# Mutating a minibinder against Cse2/CasB

The target is the type I-E CRISPR-associated protein Cse2/CasB from Bacillota.

Target sequence: MARLARLLESDSFPTGERARLKRLRPTAPPPLSFYRFALKYLPEDWDRHLERQRDWITIVAGMAIMSPFIHDPKSPLGTVLGQERYSEARLERLLAAEGDVLRTLALRVCRFLAAKGRAFNWPDMASLLLSRGDPRRQAQERIARDYYRQIELAEIQDKAQ

Starting binder: STKAEKRKRAREILAGLKSGELSAAEARRRLRELGLKPTSFEYVVVLALITYIEAGFDPKDPAVADAFKADKRRFAAEMAGDEDEDEDEDED

Modelled complex:
Amino acid sequence: MARLARLLESDSFPTGERARLKRLRPTAPPPLSFYRFALKYLPEDWDRHLERQRDWITIVAGMAIMSPFIHDPKSPLGTVLGQERYSEARLERLLAAEGDVLRTLALRVCRFLAAKGRAFNWPDMASLLLSRGDPRRQAQERIARDYYRQIELAEIQDKAQ
Amino acid sequence: STKAEKRKRAREILAGLKSGELSAAEARRRLRELGLKPTSFEYVVVLALITYIEAGFDPKDPAVADAFKADKRRFAAEMAGDEDEDEDEDED
């Protein structure tokens, strides 16, 4: 995650290519230029099956949307969403989603945080997209816990004013 | 095998995919065995069509074929602007 994020936020990364990556949609065949990018920079199993391909398209598009503020390992996704007052209803929808619905909602989160200039710990999003079973459930629980902790802290601060 | 021979074999795989004579699974195996650089034009084009077929798109459908052909032309133009990295083979 960190190496991919550094690549996509680099001033030396071609601006035209970054713009094309921002427009990727996981439900459509990607352009051939994306395949060259993936073969150069993504893990060898990125195209192991269609769902994995769509997950990697979503990750790359999300990072490109967020450039230059992509990855911060000290800022858990749930914490950032809570601090930026991402709605609880939207969070619940995100964490309950699967497949293409999850991929669409993940990109909406990236657009929301890009508008705020907020990077986050990208392994949190990647675990939500790429993991299945218990690892995915653990990622969902961690994101929710971090989010509600921030909402609770904000309520305490508001009362103390 | 020379770079030119590998590229010719890649184009033969592509033709077999388009005709339906070659399965996506067999094409993947043959593509990996060629020893082409994975970022080369021919490798990328073959892999992309393989993934179209695996996603359920029919290469004989005119709409699919036209979309793929248009994308291939755009990609060729982009690689012409970036070809320095693809021409690192030298001493054949």
């Amino acid at each position: 995650m960190a190496r991919l994020a550094r690549l996509l936020e680099s001033d030396s990364f071609p601006t035209g290519e970054r713009a094309r990556l921002k427009r990727l949609r996981p439900t459509a065949p990607p352009p051939l230029s994306f395949y060259r990018f993936a073969l150069k920079y993504l893990p060898e199993d990125w195209d192991r099956h269609l769902e994995r391909q769509r997950d990697w398209i979503t990750i790359v598009a999300g990072m490109a949307i967020m450039s230059p503020f992509i990855h911060d390992p000290k800022s858990p996704l749930g914490t950032v969403l809570g601090q930026e007052r991402y709605s609880e209803a939207r969070l619940e929808r995100l964490l309950a989603a699967e497949g293409d619905v999850l991929r669409t909602l993940a990109l909406r989160v990236c657009r929301f945080l890009a508008a705020k200039g907020r990077a986050f710990n990208w392994p949190d999003m990647a675990s939500l997209l790429l993991s299945r079973g218990d690892p995915r459930r653990q990622a969902q629980e961690r994101i929710a816990r971090d989010y509600y902790r921030q909402i609770e802290l904000a309520e305490i601060q508001d009362k103390a004013q | 095998s020379t770079k030119a021979e590998k590229r010719k074999r890649a184009r033969e795989i592509l033709a077999g995919l388009k005709s339906g004579e070659l399965s996506a699974a067999e094409a993947r195996r043959r593509l990996r065995e060629l020893g082409l650089k994975p970022t080369s034009f021919e490798y990328v084009v073959v892999l992309a069509l393989i993934t179209y077929i695996e996603a359920g798109f029919d290469p004989k459908d005119p709409a699919v074929a036209d979309a793929f052909k248009a994308d291939k032309r755009r990609f060729a133009a982009e690689m012409a602007g970036d070809e320095d990295e693809d021409e690192d083979e030298d001493e054949d």

Every structure and binding effect described here is computed rather than measured.

## P38S/A48V

Problem: Rate P38S/A48V as positive, negative or null for predicted affinity.

Solution: Strongly negative, most likely. In the starting design, the binder's loop residue Pro38 rests on target Leu39, and Ala48, in helix 3, fits against target Leu32 and Tyr35. The candidate has no reliable pose. Valine may crowd that fit, or serine may loosen the loop.

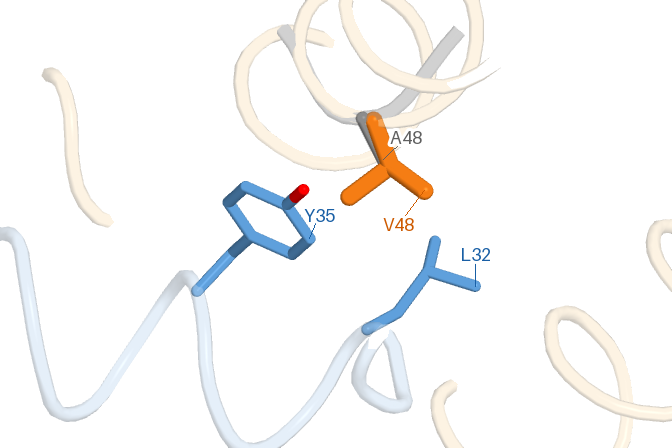
A48V beside target Leu32 and Tyr35, with the old side chain gray, the new one orange and target residues blue. The close-ups each come from a single predicted structure, whose polar contacts are dashed; a bond that most other predictions lack is treated as absent in the text.

## L47Y/E78R

Problem: Is L47Y/E78R predicted to be harmful or helpful to the complex?

Solution: Helpful, and this becomes the current lead. Binder Tyr47, in helix 3, keeps leucine's packing on target Tyr35 and Leu39 and adds packing and a hydrogen bond with target Asp47. In helix 4, Arg78 trades a salt bridge to target Arg20 for packing beside a like charge. Binder Pro38 and Thr51 also lose some packing. Tyrosine seems the likelier benefit, though neither mutation is tested alone.

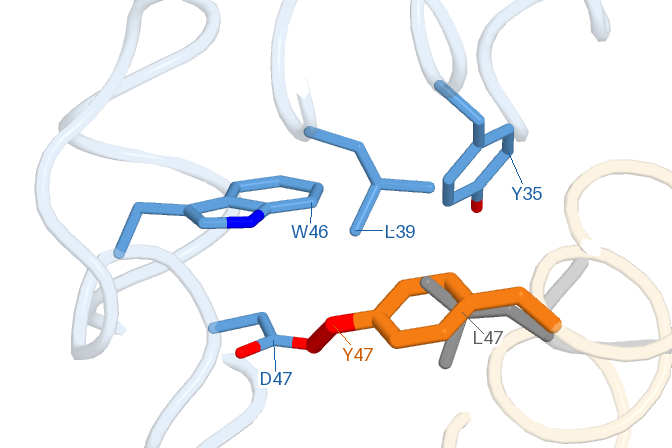
L47Y with target Tyr35, Leu39, Trp46 and Asp47.

## Y47R/F57L

Problem: Say whether Y47R/F57L hurts or helps predicted binding.

Solution: It hurts badly, leaving no dependable placement on the target. The binder gives up two aromatic rings: Tyr47, against target Tyr35, Leu39 and Asp47, and loop residue Phe57, against target Pro29. Either loss could matter.

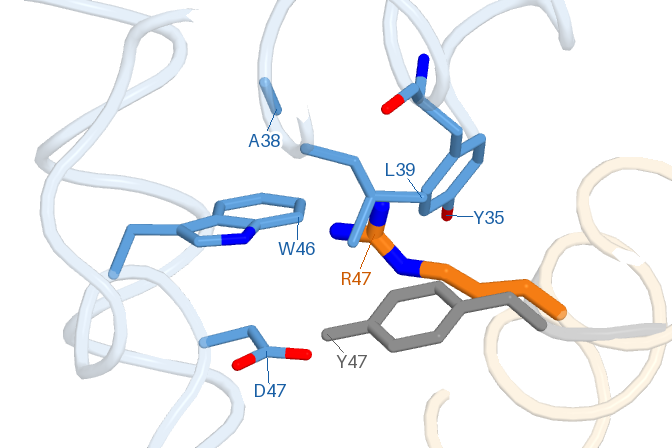
Y47R laid onto the earlier design's pose, near target Tyr35, Leu39 and Asp47.

## Y43I/Y47F

Problem: How would Y43I/Y47F change the binder's modelled engagement with the target?

Solution: It weakens engagement greatly. In binder helix 3, Ile43 fails to keep tyrosine's contact with target Leu39. Phe47 still packs and reaches target Trp46, but has no hydroxyl for target Asp47. Binder Thr39 also loses a backbone hydrogen bond to target Arg36.

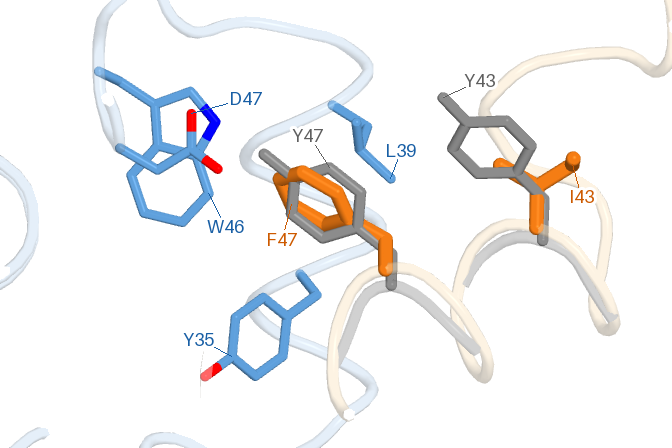
Y43I/Y47F with target Tyr35, Leu39, Trp46 and Asp47.

## Y47F/D71S

Problem: Does Y47F/D71S push predicted affinity up or down?

Solution: Down. Binder Phe47 again lacks the hydrogen bond to target Asp47. Ser71, in helix 4, keeps aspartate's bond to the backbone of target Leu32 but stops packing on Pro31 and Leu32. Added packing from binder Pro38 and Val45 does not compensate. Both Phe47 candidates fall behind, suggesting that the hydroxyl is useful.

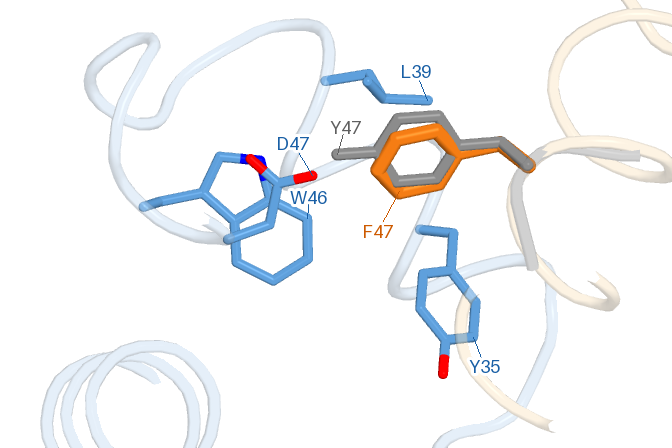
Y47F with target Tyr35, Leu39, Trp46 and Asp47.

## P38F/K72W

Problem: True or false: relative to the current lead, P38F/K72W would favor predicted binding.

Solution: False; it would disfavor binding sharply. Binder Pro38 only grazes target Leu39, as Lys72 in helix 4 does target Leu32. With large rings at both positions, no credible pose emerges. Light contact may not mean there is room to fill.

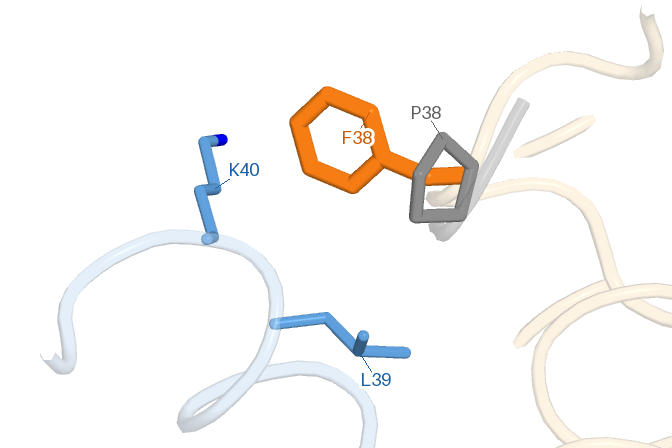
P38F near target Leu39 and Lys40.

## Y52N/R78G

Problem: Is Y52N/R78G positive, negative or null for predicted affinity?

Solution: Null, most likely, so the current lead stays. In binder helix 3, Asn52 exchanges packing on target Pro29 for a hydrogen bond to target Tyr35. Gly78 lets go of target Arg20, removing both packing and a possible repulsion, while binder Val45 gains contact with target Leu32. Gains and losses may cancel.

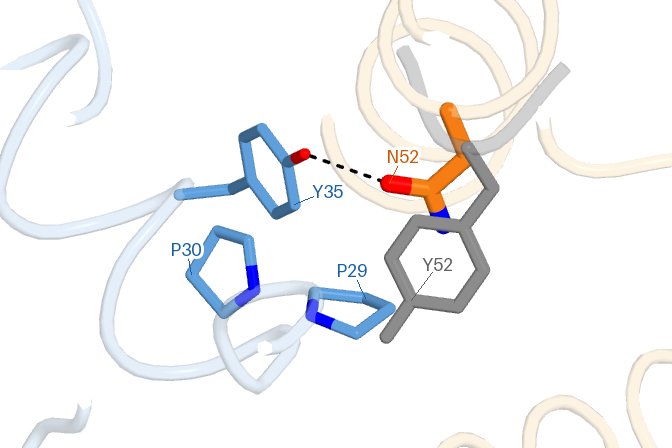
Y52N with target Pro29, Pro30 and Tyr35.

## F75M/R78L

Problem: Is F75M/R78L expected to harm or help the complex?

Solution: It is very harmful. Phe75, in binder helix 4, spans target Leu32, Ser33 and Arg36, whereas methionine misses Arg36. Leu78 still packs on target Arg20 without the like charge, so the missing ring is the stronger suspect.

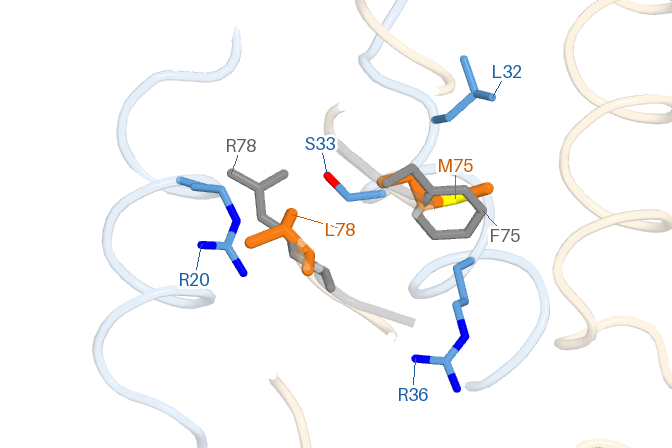
F75M/R78L with target Arg20, Leu32, Ser33 and Arg36.

## P38E/D86W

Problem: Say whether P38E/D86W hurts or helps computed binding.

Solution: It hurts considerably. In the current lead, Asp86 in the binder's acidic tail forms salt bridges with target Arg36 and Lys40; tryptophan merely packs on Arg36. Binder Glu38, like proline, just brushes target Leu39. Lost charge pairing or an altered loop could be responsible.

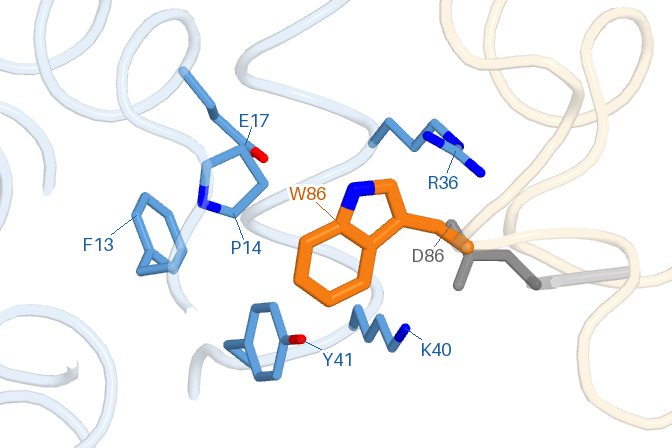
D86W near target Arg36, Lys40 and Tyr41.

## Y52L/K72Q

Problem: How would Y52L/K72Q change predicted engagement?

Solution: It strengthens engagement, and both mutations enter the current lead. Binder Leu52 packs on target Pro29 as tyrosine did, and Gln72 touches target Leu32 as lightly as lysine did. These contacts do not explain the gain.

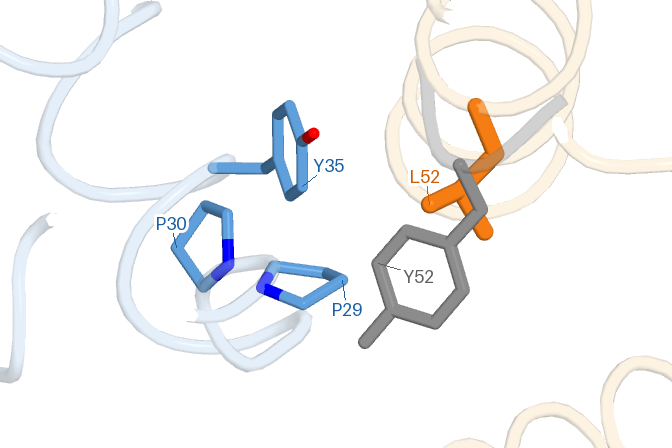
Y52L with target Pro29, Pro30 and Tyr35.

## V44F/V45Y

Problem: In your opinion, does V44F/V45Y move predicted affinity up or down?

Solution: Far down, with no trustworthy pose. In binder helix 3, Val44 nestles among target Leu32, Tyr35 and Arg36, and Val45 lies against Leu32. Two aromatic rings probably overfill this close fit.

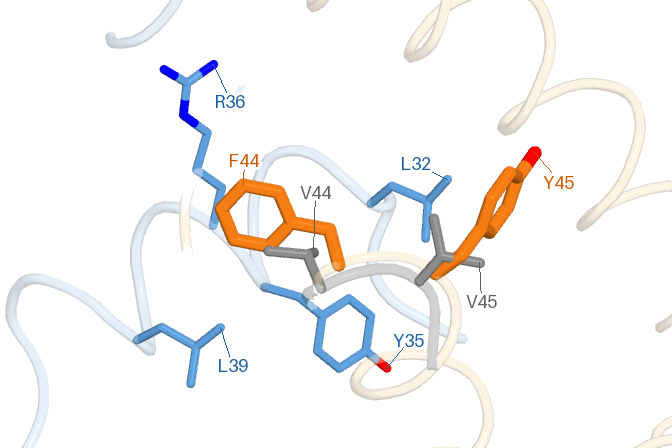
V44F/V45Y with target Leu32, Tyr35, Arg36 and Leu39.

## Y47R/R78Q

Problem: True or false: Y47R/R78Q would improve on the current lead's predicted binding.

Solution: False; it would disfavor binding. Binder Arg47 forms a salt bridge with target Asp47 and keeps Leu39, but loses Tyr35. Gln78 still packs on target Arg20. Both Arg47 candidates do worse, which suggests that a charge pair cannot replace the ring's packing.

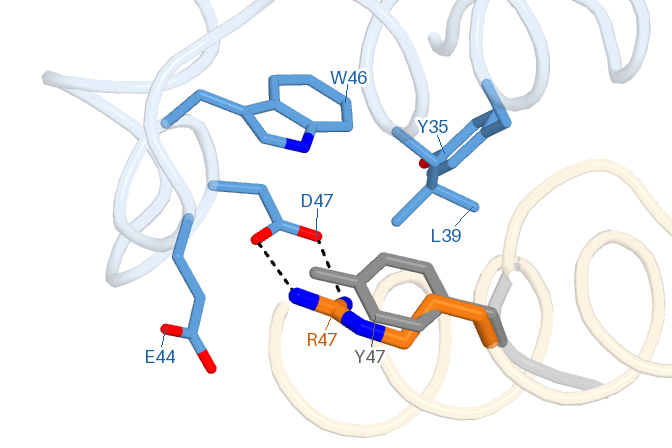
Y47R with target Tyr35, Leu39, Trp46 and Asp47.

## V45A/M79L

Problem: Rate V45A/M79L as positive, negative or null for expected affinity.

Solution: Negative, most likely. Binder Ala45 hardly reaches target Leu32, which valine packs against. In helix 4, Leu79 keeps methionine's contact with target Arg36. Thinner cover over Leu32 is a plausible cause, though leucine's branched shape may also matter.

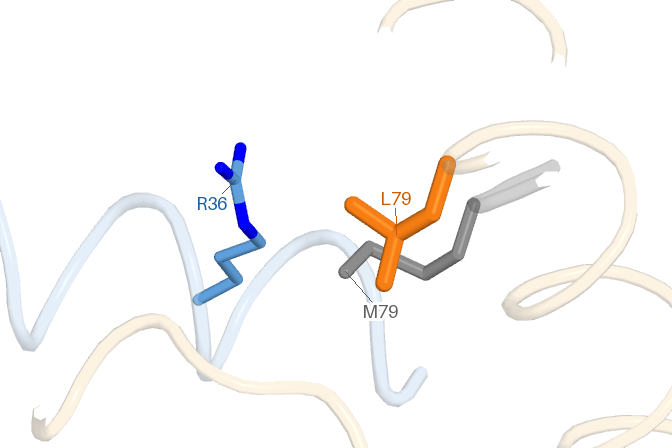
M79L beside target Arg36.

## Q72M/R78E

Problem: Is Q72M/R78E harmful or helpful to the modelled complex?

Solution: Neither; it is roughly neutral and is not carried forward. Binder Met72 packs more fully on target Leu32, and Glu78 restores the salt bridge to target Arg20. Both look attractive, yet together they bring no clear gain, hinting that this charge pair counts for little.

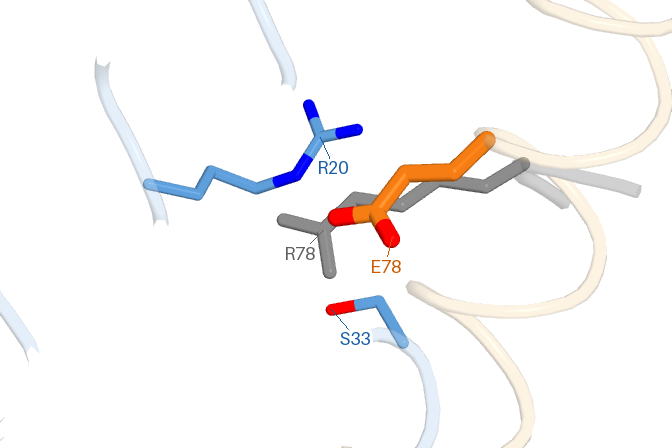
R78E near target Arg20 and Ser33.

## F75H/M79F

Problem: Does F75H/M79F hurt or help predicted binding?

Solution: It hurts severely, and the binder's position becomes uncertain. Binder Phe75 and Met79 both lean on target Arg36, with Phe75 also covering Leu32 and Ser33. Histidine is smaller and more polar than phenylalanine, while a rigid ring at 79 may fit less easily than flexible methionine.

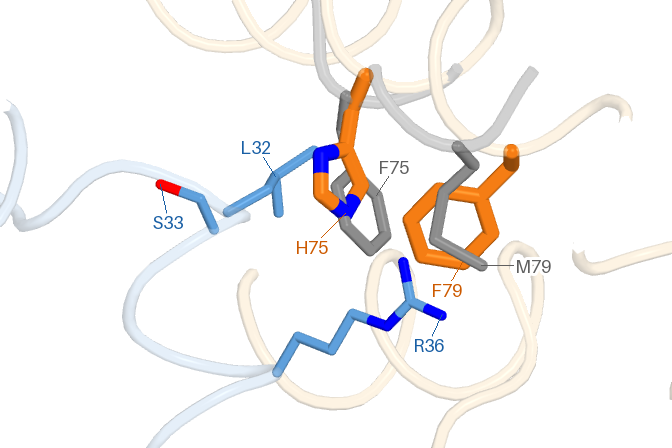
F75H/M79F with target Leu32, Ser33 and Arg36.

## T51V/R78L

Problem: How would T51V/R78L alter computed engagement with the target?

Solution: It strengthens engagement, giving a new current lead. In binder helix 3, Val51 replaces threonine's hydroxyl with a methyl and still packs on target Tyr35. Leu78 rests on target Arg20 without a like charge. Binder Arg28 gains a salt bridge to target Asp47, while binder Tyr47 stops packing on that residue and adds a hydrogen bond to target Trp46. The mutations cannot be credited separately, but Leu78's presence here further implicates F75M in the earlier drop.

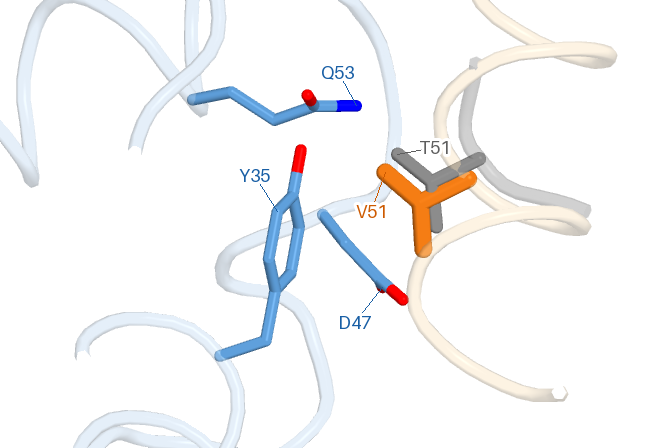
T51V with target Tyr35, Asp47 and Gln53.

## P38V/V44L

Problem: Would P38V/V44L send predicted affinity up or down?

Solution: Steeply down. Binder Leu44 keeps target Arg36 but loses Leu32 and Tyr35, while Val38 remains marginal at target Leu39. Binder Thr39 loses its hold on target Arg36 and Lys40, and binder Met79 leaves Arg36. The longer side chain at 44 may pry the surfaces apart, although losing proline could contribute.

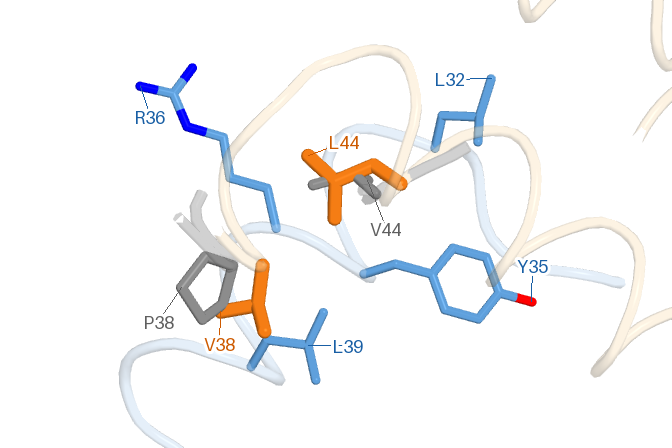
P38V/V44L with target Leu32, Tyr35, Arg36 and Leu39.

## R28H/V51I

Problem: True or false: R28H/V51I would favor predicted binding over the current lead.

Solution: False; binding would be about the same, and the current lead stays. His28, in binder helix 2, drops the salt bridge to target Asp47, while Ile51 packs on target Tyr35 as valine does. The bridge appears dispensable, unless isoleucine offsets its loss.

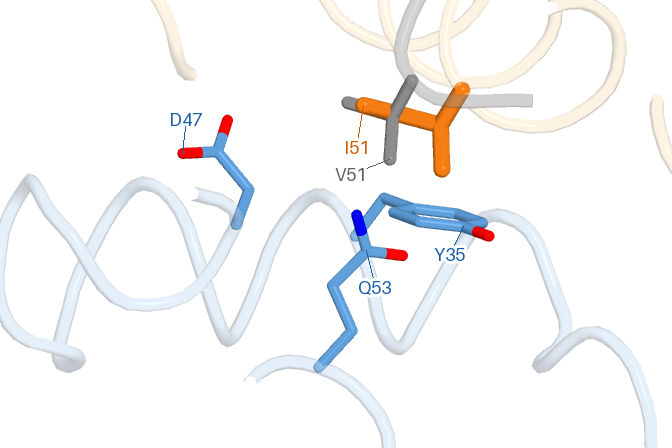
V51I with target Tyr35, Asp47 and Gln53.

## What this target wants

The best design carries L47Y/T51V/Y52L/K72Q/E78L. It has a confidently modelled interface and is predicted to bind far better than the start.

Final binder: STKAEKRKRAREILAGLKSGELSAAEARRRLRELGLKPTSFEYVVVYALIVLIEAGFDPKDPAVADAFKADQRRFAALMAGDEDEDEDEDED

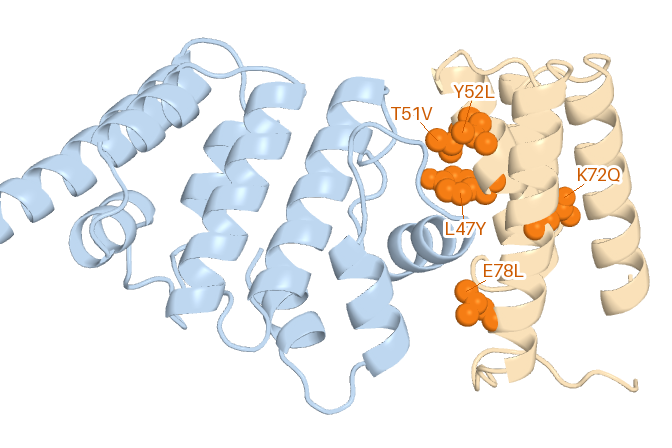
The final complex, with the target pale blue, the binder pale orange and side chains that differ from the start as orange spheres.

The predictions favor close, mostly nonpolar packing of binder helices 3 and 4 around target Leu32, Tyr35, Arg36 and Leu39. Since mutations come in pairs, preferences at single positions are inferences.

On the binder, they favor compact Val44 and Ala48 at the center, with aromatic Tyr43 and Phe75 and flexible Met79 around them. Position 47 suits tyrosine, which combines packing with hydrogen bonds to target Trp46 and Asp47. Valine or isoleucine at 51 suits target Tyr35, and Leu52 and Phe57 cover target Pro29. Thr39 and Asp71 add hydrogen bonds involving backbone atoms. Position 78 tolerates varied side chains, and salt bridges from 28 or 78 appear optional.

The predictions disfavor enlarging binder positions 44 or 48, shrinking Val45, replacing the rings at 43, 47 or 75, and removing the charge of Asp86. Every candidate that replaces Pro38 also fares far worse, so even that lightly contacting residue looks worth keeping.